Side-chain replacements in a nanobody against a bacterial EfeO-type cupredoxin-like domain

The surface covered by this nanobody consisted of strands and loops of a bacterial EfeO-type cupredoxin-like domain-containing protein, where a largely nonpolar patch lay beside a group of glutamates. All structures and binding effects described here were predicted by computation, and none was measured in an experiment.

Target sequence: MFKLLVPLLFIALQAHAADNEIQLVIRDHRFSPAEVRVPAGQKIKLQIHNQDATPEEFESHELNREKVIPGGAKATIYIGPLKAGRYPFFGEFNEKTARGVVIAE

Starting nanobody sequence: EVQLVESGGGLVQAGGSLRLSCAASGFTFRIDVMGWYRQAPGKQRVVVASITTDGSTYYANSVKGRFTISRDNAKNTVYLQMNSLKPEDTAVYYCARFPRHQGDGGPSWGQGTQVTVSS

Folding the sequences together gives this model.
Amino acid sequence: MFKLLVPLLFIALQAHAADNEIQLVIRDHRFSPAEVRVPAGQKIKLQIHNQDATPEEFESHELNREKVIPGGAKATIYIGPLKAGRYPFFGEFNEKTARGVVIAE
Amino acid sequence: EVQLVESGGGLVQAGGSLRLSCAASGFTFRIDVMGWYRQAPGKQRVVVASITTDGSTYYANSVKGRFTISRDNAKNTVYLQMNSLKPEDTAVYYCARFPRHQGDGGPSWGQGTQVTVSS
């Protein structure tokens, strides 16, 4: 039951939407935040807004995801449930700057 | 050398239609993300529509339902069908190609075609 930290009423501190729904912004060819912390064992909704005028990508071999996001566009990417660990991601259009990591804990 | 040549711009009354074409050449083997961008006087260049290699499309909210991007791989041409045109659509329209990898020389842009929508 404690593994369920998600039963919310009782624990009150786990807002399903807040923990499982993450906002990610691309601007100046960089992801923000670059470290994305998520609860392990849960399905996560990443909402990505590309604020640059040029396309970018959310790509991760570890997460098995690859999504091109045109300039100005928003995208939704679902990941997990993840085991605890670190899952790097990057944008292939600007690999030197557009980088980050999902930390499942 | 990648070349992108736009055509089909012009003057049109509000409510009218135009079809822009972008003839592409100089690709070795890739048609990456292609897009139409526009720049009004004194403003930044902004995305209007884009199309990915798998054919998925994206539109700016201001043009959704009015504009359609498409591609003809046999002719290496990208189109923008613009319907229900409004004065705020007045801008120089640019075709753009974005290679998937940074080592491929970066984005390519056409010289632009003027679209003017009179009220």

Residues were numbered sequentially along each chain, without an antibody numbering scheme. The target's nonpolar patch included Pro55, Val68, Pro70 and Phe93, and its acidic group comprised Glu57, Glu66 and Glu92. The binder met this surface with all three complementarity-determining regions (CDRs) and with framework residues Tyr37 and Val47. Each candidate was made from, and compared with, the current lead, initially the starting nanobody.

Candidate 1, S50I/R100N/Q102E, was predicted to bind much more weakly. In the lead, CDR2 Ser50 rested on target Pro70, while in CDR3 Arg100 formed salt bridges with the acidic group and Gln102 lay against target Phe93 and Asn94. The candidate could not be placed reliably. Removing a positive charge and adding a negative one near the glutamates was a plausible cause.

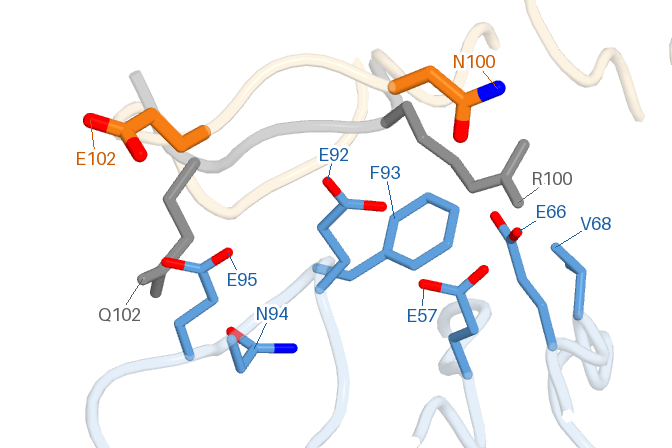
R100N and Q102E overlaid on the lead's pose, with old side chains gray, new ones orange and target residues, including Glu57, Glu66 and Glu92, blue. These views use one predicted model apiece and draw its polar contacts as dashes; the text follows the consensus of the predictions, so the two can differ.

With S50F/F98I/Q102D, candidate 2, the modelled interface deteriorated sharply. The ring of CDR3 Phe98 had packed against target Thr54, Pro55 and Phe93. No dependable binding arrangement emerged, so loss of that ring, crowding at binder position 50 and repulsion of the new aspartate all remained possible explanations.

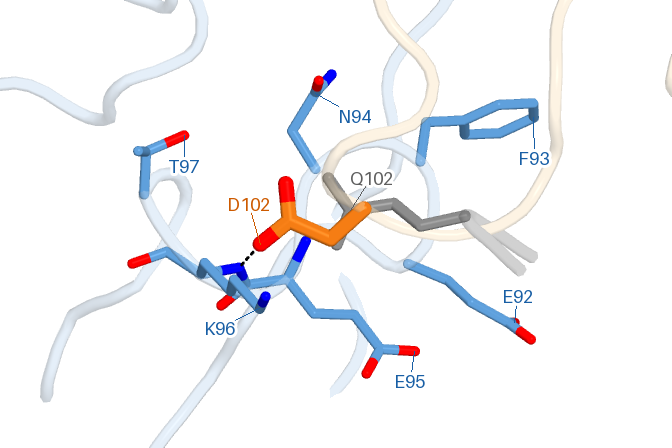
Q102D beside the target stretch from Glu92 to Thr97.

Candidate 3 carried F98R/R100M and was predicted to bind far more weakly. Its position on the target was uncertain, but the replacements put a charge where Phe98 had met mostly nonpolar surface and a neutral chain where Arg100 had met glutamates. Keeping the net charge of CDR3 was apparently not enough.

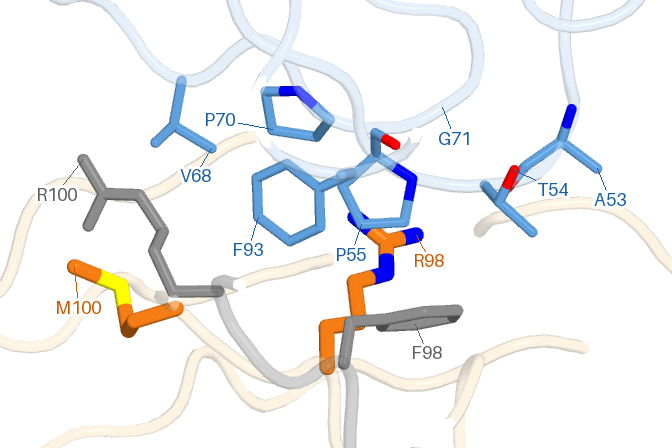
F98R and R100M overlaid on the lead's pose, with target Pro55, Val68 and Phe93.

For candidate 4, S50T/Y58F/F98L, predicted binding was much weaker. CDR2 Tyr58 had hydrogen-bonded to target Lys67 and touched Pro70 and Ala73. Phenylalanine lacked its hydroxyl, and leucine at position 98 offered no flat aromatic face. Either might have mattered, although no trustworthy complex was available to show it.

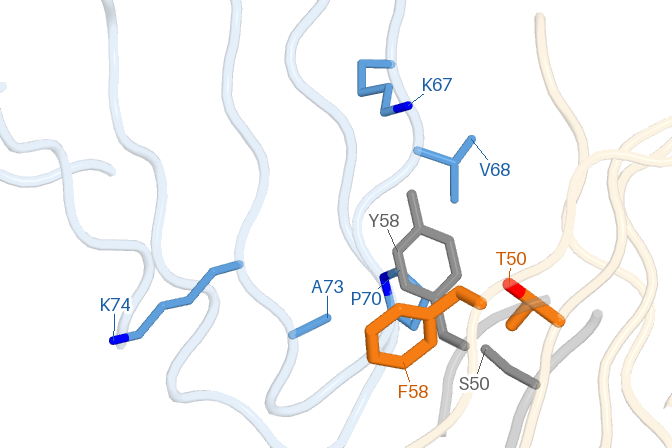
Y58F and S50T near target Lys67, Pro70 and Ala73.

Candidate 5 introduced S50R/Y58F/Q102V, and the modelled interface deteriorated greatly. Gln102 had hydrogen-bonded to the backbone of target Glu95 and Lys96, which a valine side chain could not do, and arginine may have been too large beside target Pro70. The new contacts could not be established.

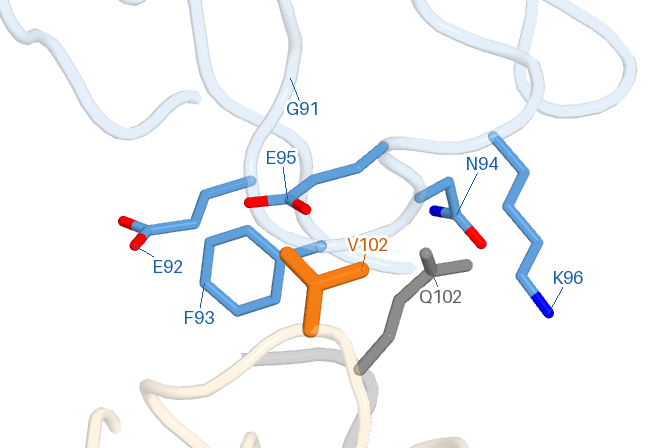
Q102V overlaid on the lead's pose, with target Phe93, Asn94, Glu95 and Lys96.

R100Y/Q102K, candidate 6, was predicted to bind more weakly. Tyrosine could not reproduce the salt bridges of Arg100, and a lysine two positions along did not appear to make up for them. That reading was tentative because the binder's orientation was unresolved.

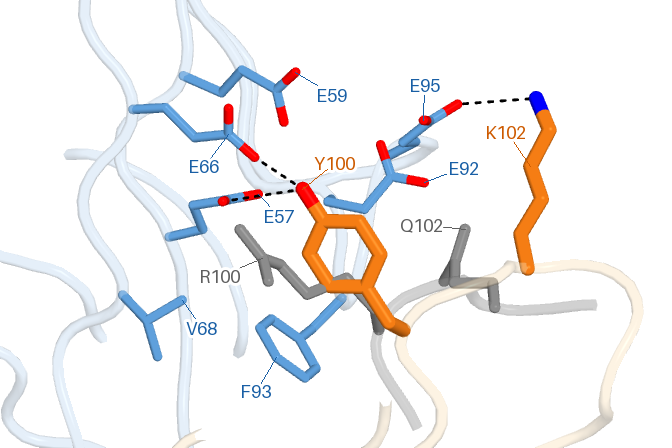
R100Y and Q102K with target Glu57, Glu66, Glu92 and Glu95.

In candidate 7, S50G/Q102I, the modelled interface deteriorated, and no clear binding mode was found. Glycine removed the side chain next to target Pro70, while isoleucine removed the amide of Gln102. Lost packing, lost hydrogen bonds or greater backbone flexibility could each have contributed.

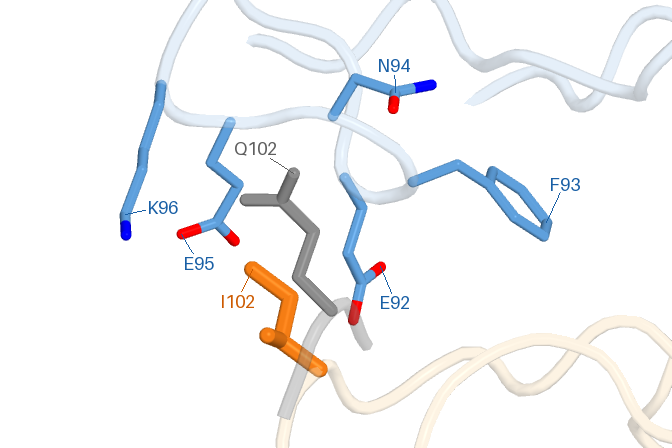
Q102I beside the target stretch from Glu92 to Lys96.

Candidate 8, F98V/R100G, was predicted to bind far more weakly. It gave no reliable complex, possibly because shortening both residues deprived CDR3 of its aromatic packing and its salt bridges at once.

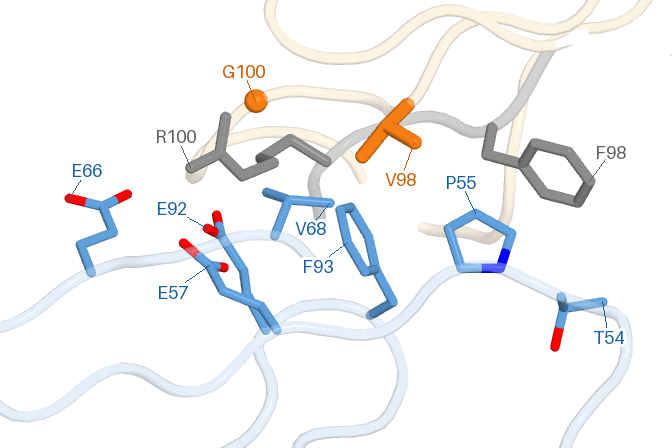
F98V and R100G with target Pro55, Glu57, Glu66 and Phe93.

Candidate 9, V33F/R100K, left predicted binding essentially unchanged, and the starting nanobody remained the current lead. CDR1 Val33 had touched target Pro55 and Phe93, and the larger phenylalanine also reached Val68 and Pro70. Binder Lys100 kept the salt bridges to Glu57 and Glu66 and still lay against Glu92 and Phe93, but lacked the bridge to Glu92. The two replacements may have been individually neutral or may have offset each other.

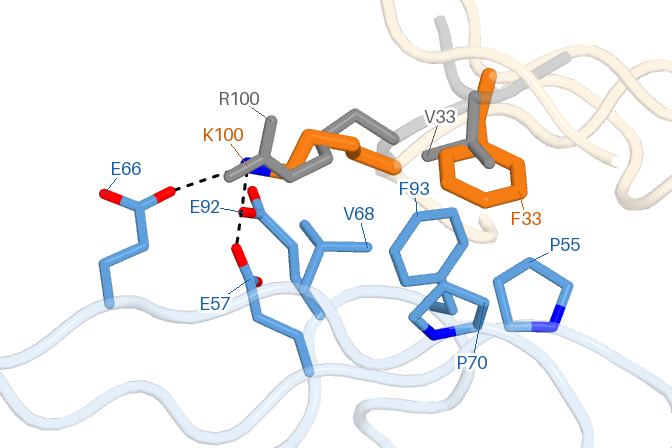
V33F and R100K with target Pro55, Glu57, Glu66, Val68 and Pro70.

Candidate 10, T52L/R100K, was predicted to bind much more tightly and became the current lead. In CDR2, Leu52 contacted target Val68 as threonine had, and Lys100 again paired with Glu57 and Glu66. Binder Tyr37 gained packing against target Ala53, whereas His101 lost its packing against target Glu92, and Gln102 lost its contact with target Asn94 and its bond to the Glu95 backbone. Comparison with candidate 9 suggested a benefit from the larger, nonpolar leucine meeting Val68, although T52L was never tested alone.

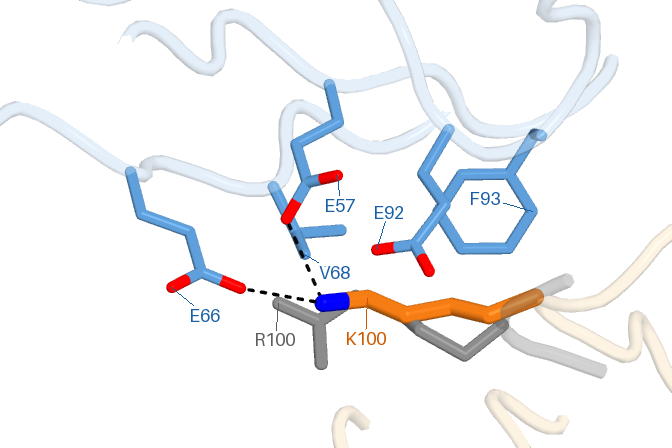
R100K among target Glu57, Glu66, Glu92 and Phe93.

With T52L/R100K in place, candidate 11 added S50T/Y58H/H101R, and the modelled interface improved, making it the current lead. Thr50 stayed against target Pro70. His58 retained Pro70 and Ala73 but gave up the packing and backbone hydrogen bond that Tyr58 had made with target Gly72 in the preceding lead. In CDR3, His101 had hydrogen-bonded to target Glu92, whereas Arg101 found no lasting partner. These contacts did not explain the gain, though added positive charge near an acidic surface might have helped.

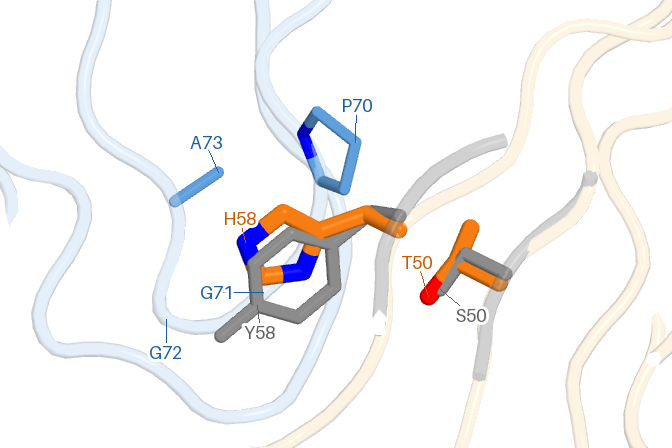
Y58H and S50T beside target Pro70, Gly71, Gly72 and Ala73.

F98I/K100H, candidate 12, was predicted to bind much more weakly. In the current lead, Lys100 bridged to target Glu92 as well as Glu57 and Glu66. Histidine, shorter and mostly uncharged at neutral pH, was probably a poor substitute, and the ring of Phe98 was also gone. The candidate's placement was too uncertain to confirm either effect.

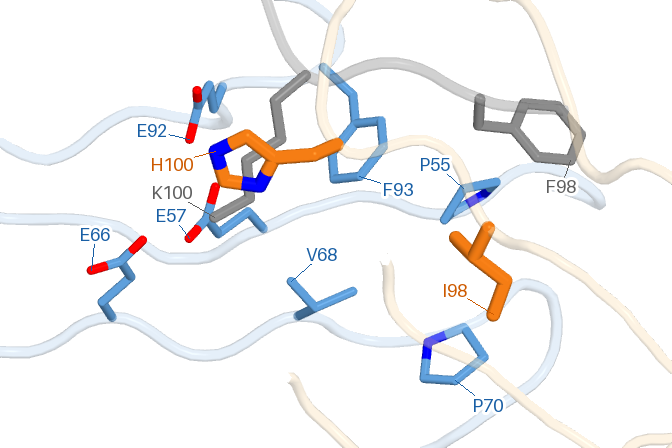
F98I and K100H with target Pro55, Glu57, Glu66 and Phe93.

Candidate 13 paired the replacements F98V/K100H, and the modelled interface deteriorated severely, with no settled geometry. Valine, like isoleucine, kept position 98 hydrophobic, but that apparently did not suffice when the neighbouring lysine was lost too.

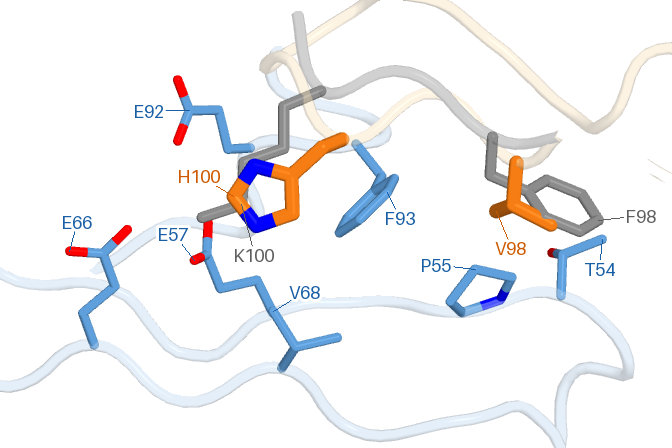
F98V and K100H overlaid on the lead's pose, with target Pro55, Glu57, Glu66 and Phe93.

For candidate 14, V33I/T50V, predicted binding was far weaker. Isoleucine added a carbon beside target Pro55 and Phe93, and valine exchanged a hydroxyl for a methyl group beside Pro70. No credible complex was obtained. Because phenylalanine had been accommodated at position 33, bulk alone seemed an unlikely cause; isoleucine's shape or the missing hydroxyl may have mattered more.

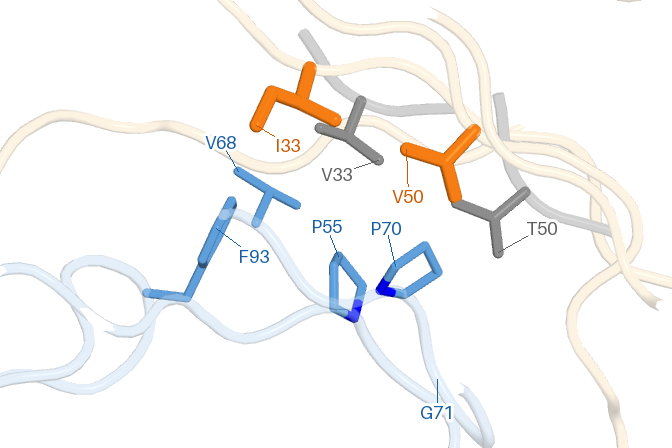
V33I and T50V near target Pro55, Pro70 and Phe93.

Candidate 15, F29V/F98D, was predicted to bind much more weakly and could not be positioned with confidence. CDR1 Phe29 had made no persistent target contact. The likelier liability was Asp98, which brought a carboxylate, costly to bury, to the site of an aromatic contact.

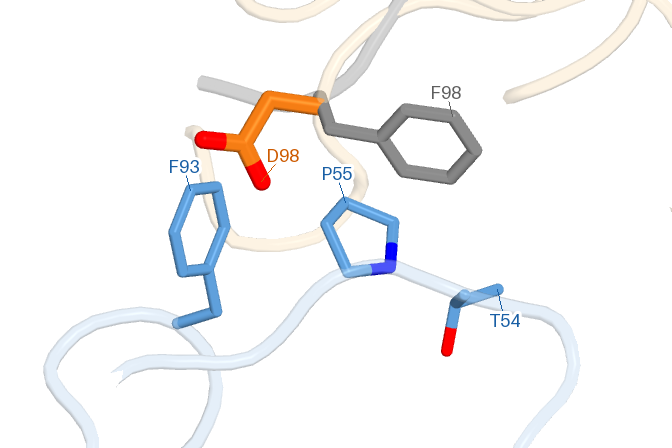
F98D overlaid on the lead's pose, with target Thr54, Pro55 and Phe93.

With F98V/R101G, candidate 16, the modelled interface deteriorated sharply. Val98 still touched target Pro55 and Phe93 but no longer reached Thr54. Gly101 formed a backbone-to-backbone hydrogen bond with target Glu92, and Leu52 gained contact with target Pro70, yet these did not compensate. Since Lys100 was retained, the result suggested a role for the Phe98 ring itself, although removal of Arg101 may have shared responsibility.

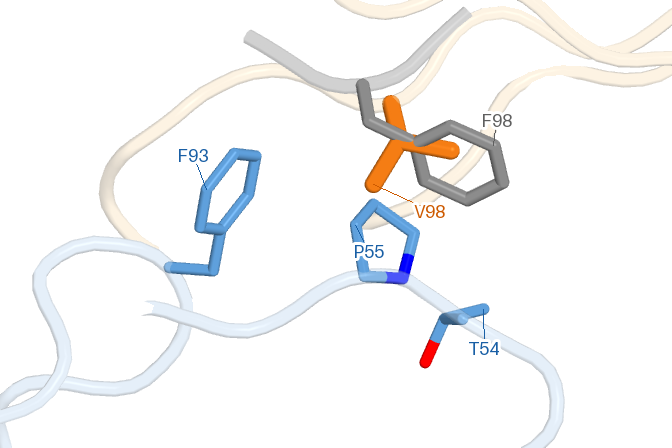
F98V against target Thr54, Pro55 and Phe93.

Candidate 17, F29V/I31S, was predicted to bind more tightly and became the current lead. Neither CDR1 position contacted the target consistently before or after replacement, but binder Leu52 now reached target Pro70. An indirect adjustment of the loops was possible. The same added contact had appeared in candidate 16, however, so it did not by itself account for the improvement.

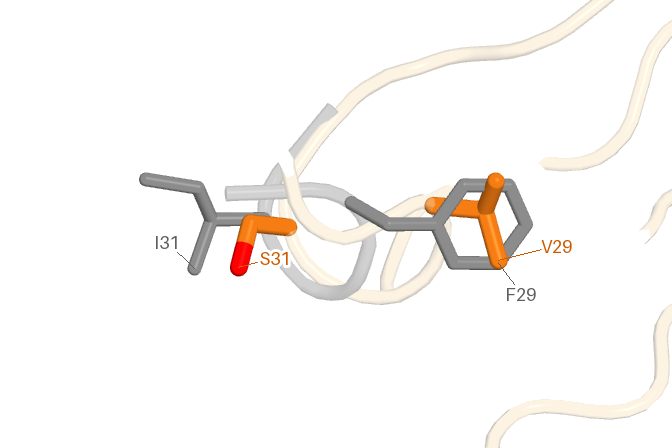
F29V and I31S, with no target residue near enough to be drawn.

Candidate 17 was the best design overall. It carried F29V/I31S/S50T/T52L/Y58H/R100K/H101R, had a confidently modelled interface and was predicted to bind much more tightly than the starting nanobody.

Final nanobody sequence: EVQLVESGGGLVQAGGSLRLSCAASGFTVRSDVMGWYRQAPGKQRVVVATILTDGSTHYANSVKGRFTISRDNAKNTVYLQMNSLKPEDTAVYYCARFPKRQGDGGPSWGQGTQVTVSS

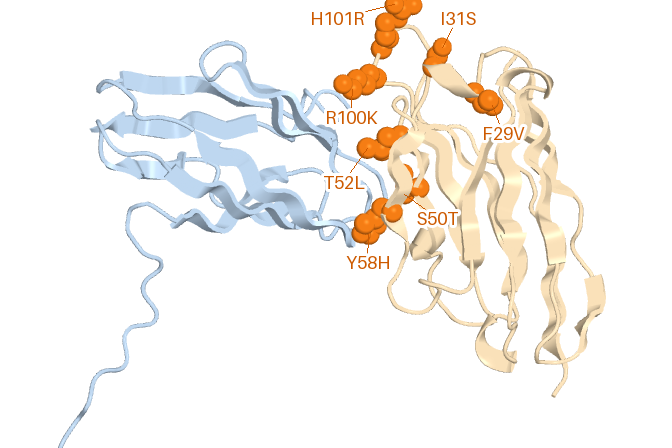
The whole final complex, with the target pale blue, the binder pale orange and side chains that differ from the start as orange spheres.

Taken together, the predictions favored a binder that covered the nonpolar patch and reached the glutamates with a long, positively charged side chain. In CDR3, this meant phenylalanine at position 98 against target Thr54, Pro55 and Phe93, and lysine or arginine at 100 against Glu57 and Glu66. In CDR2, the preferred combination was leucine at 52 over target Val68 and Pro70, a small hydroxyl-bearing residue at 50 beside Pro70, and a ring such as histidine at 58 against Pro70 and Ala73. Binder Val33 supplied further packing on Pro55 and Phe93, while framework Tyr37 and Val47 met target Ala53, the tyrosine hydrogen-bonding to its backbone. Smaller residues at binder positions 29 and 31 and arginine at 101 accompanied gains without steady contacts.

Because replacements were always made in groups, these preferences for single positions remained inferences. The predictions consistently disfavored candidates that replaced Phe98 with an aliphatic or charged residue, gave up the positive charge at 100, or put anything other than serine or threonine at 50.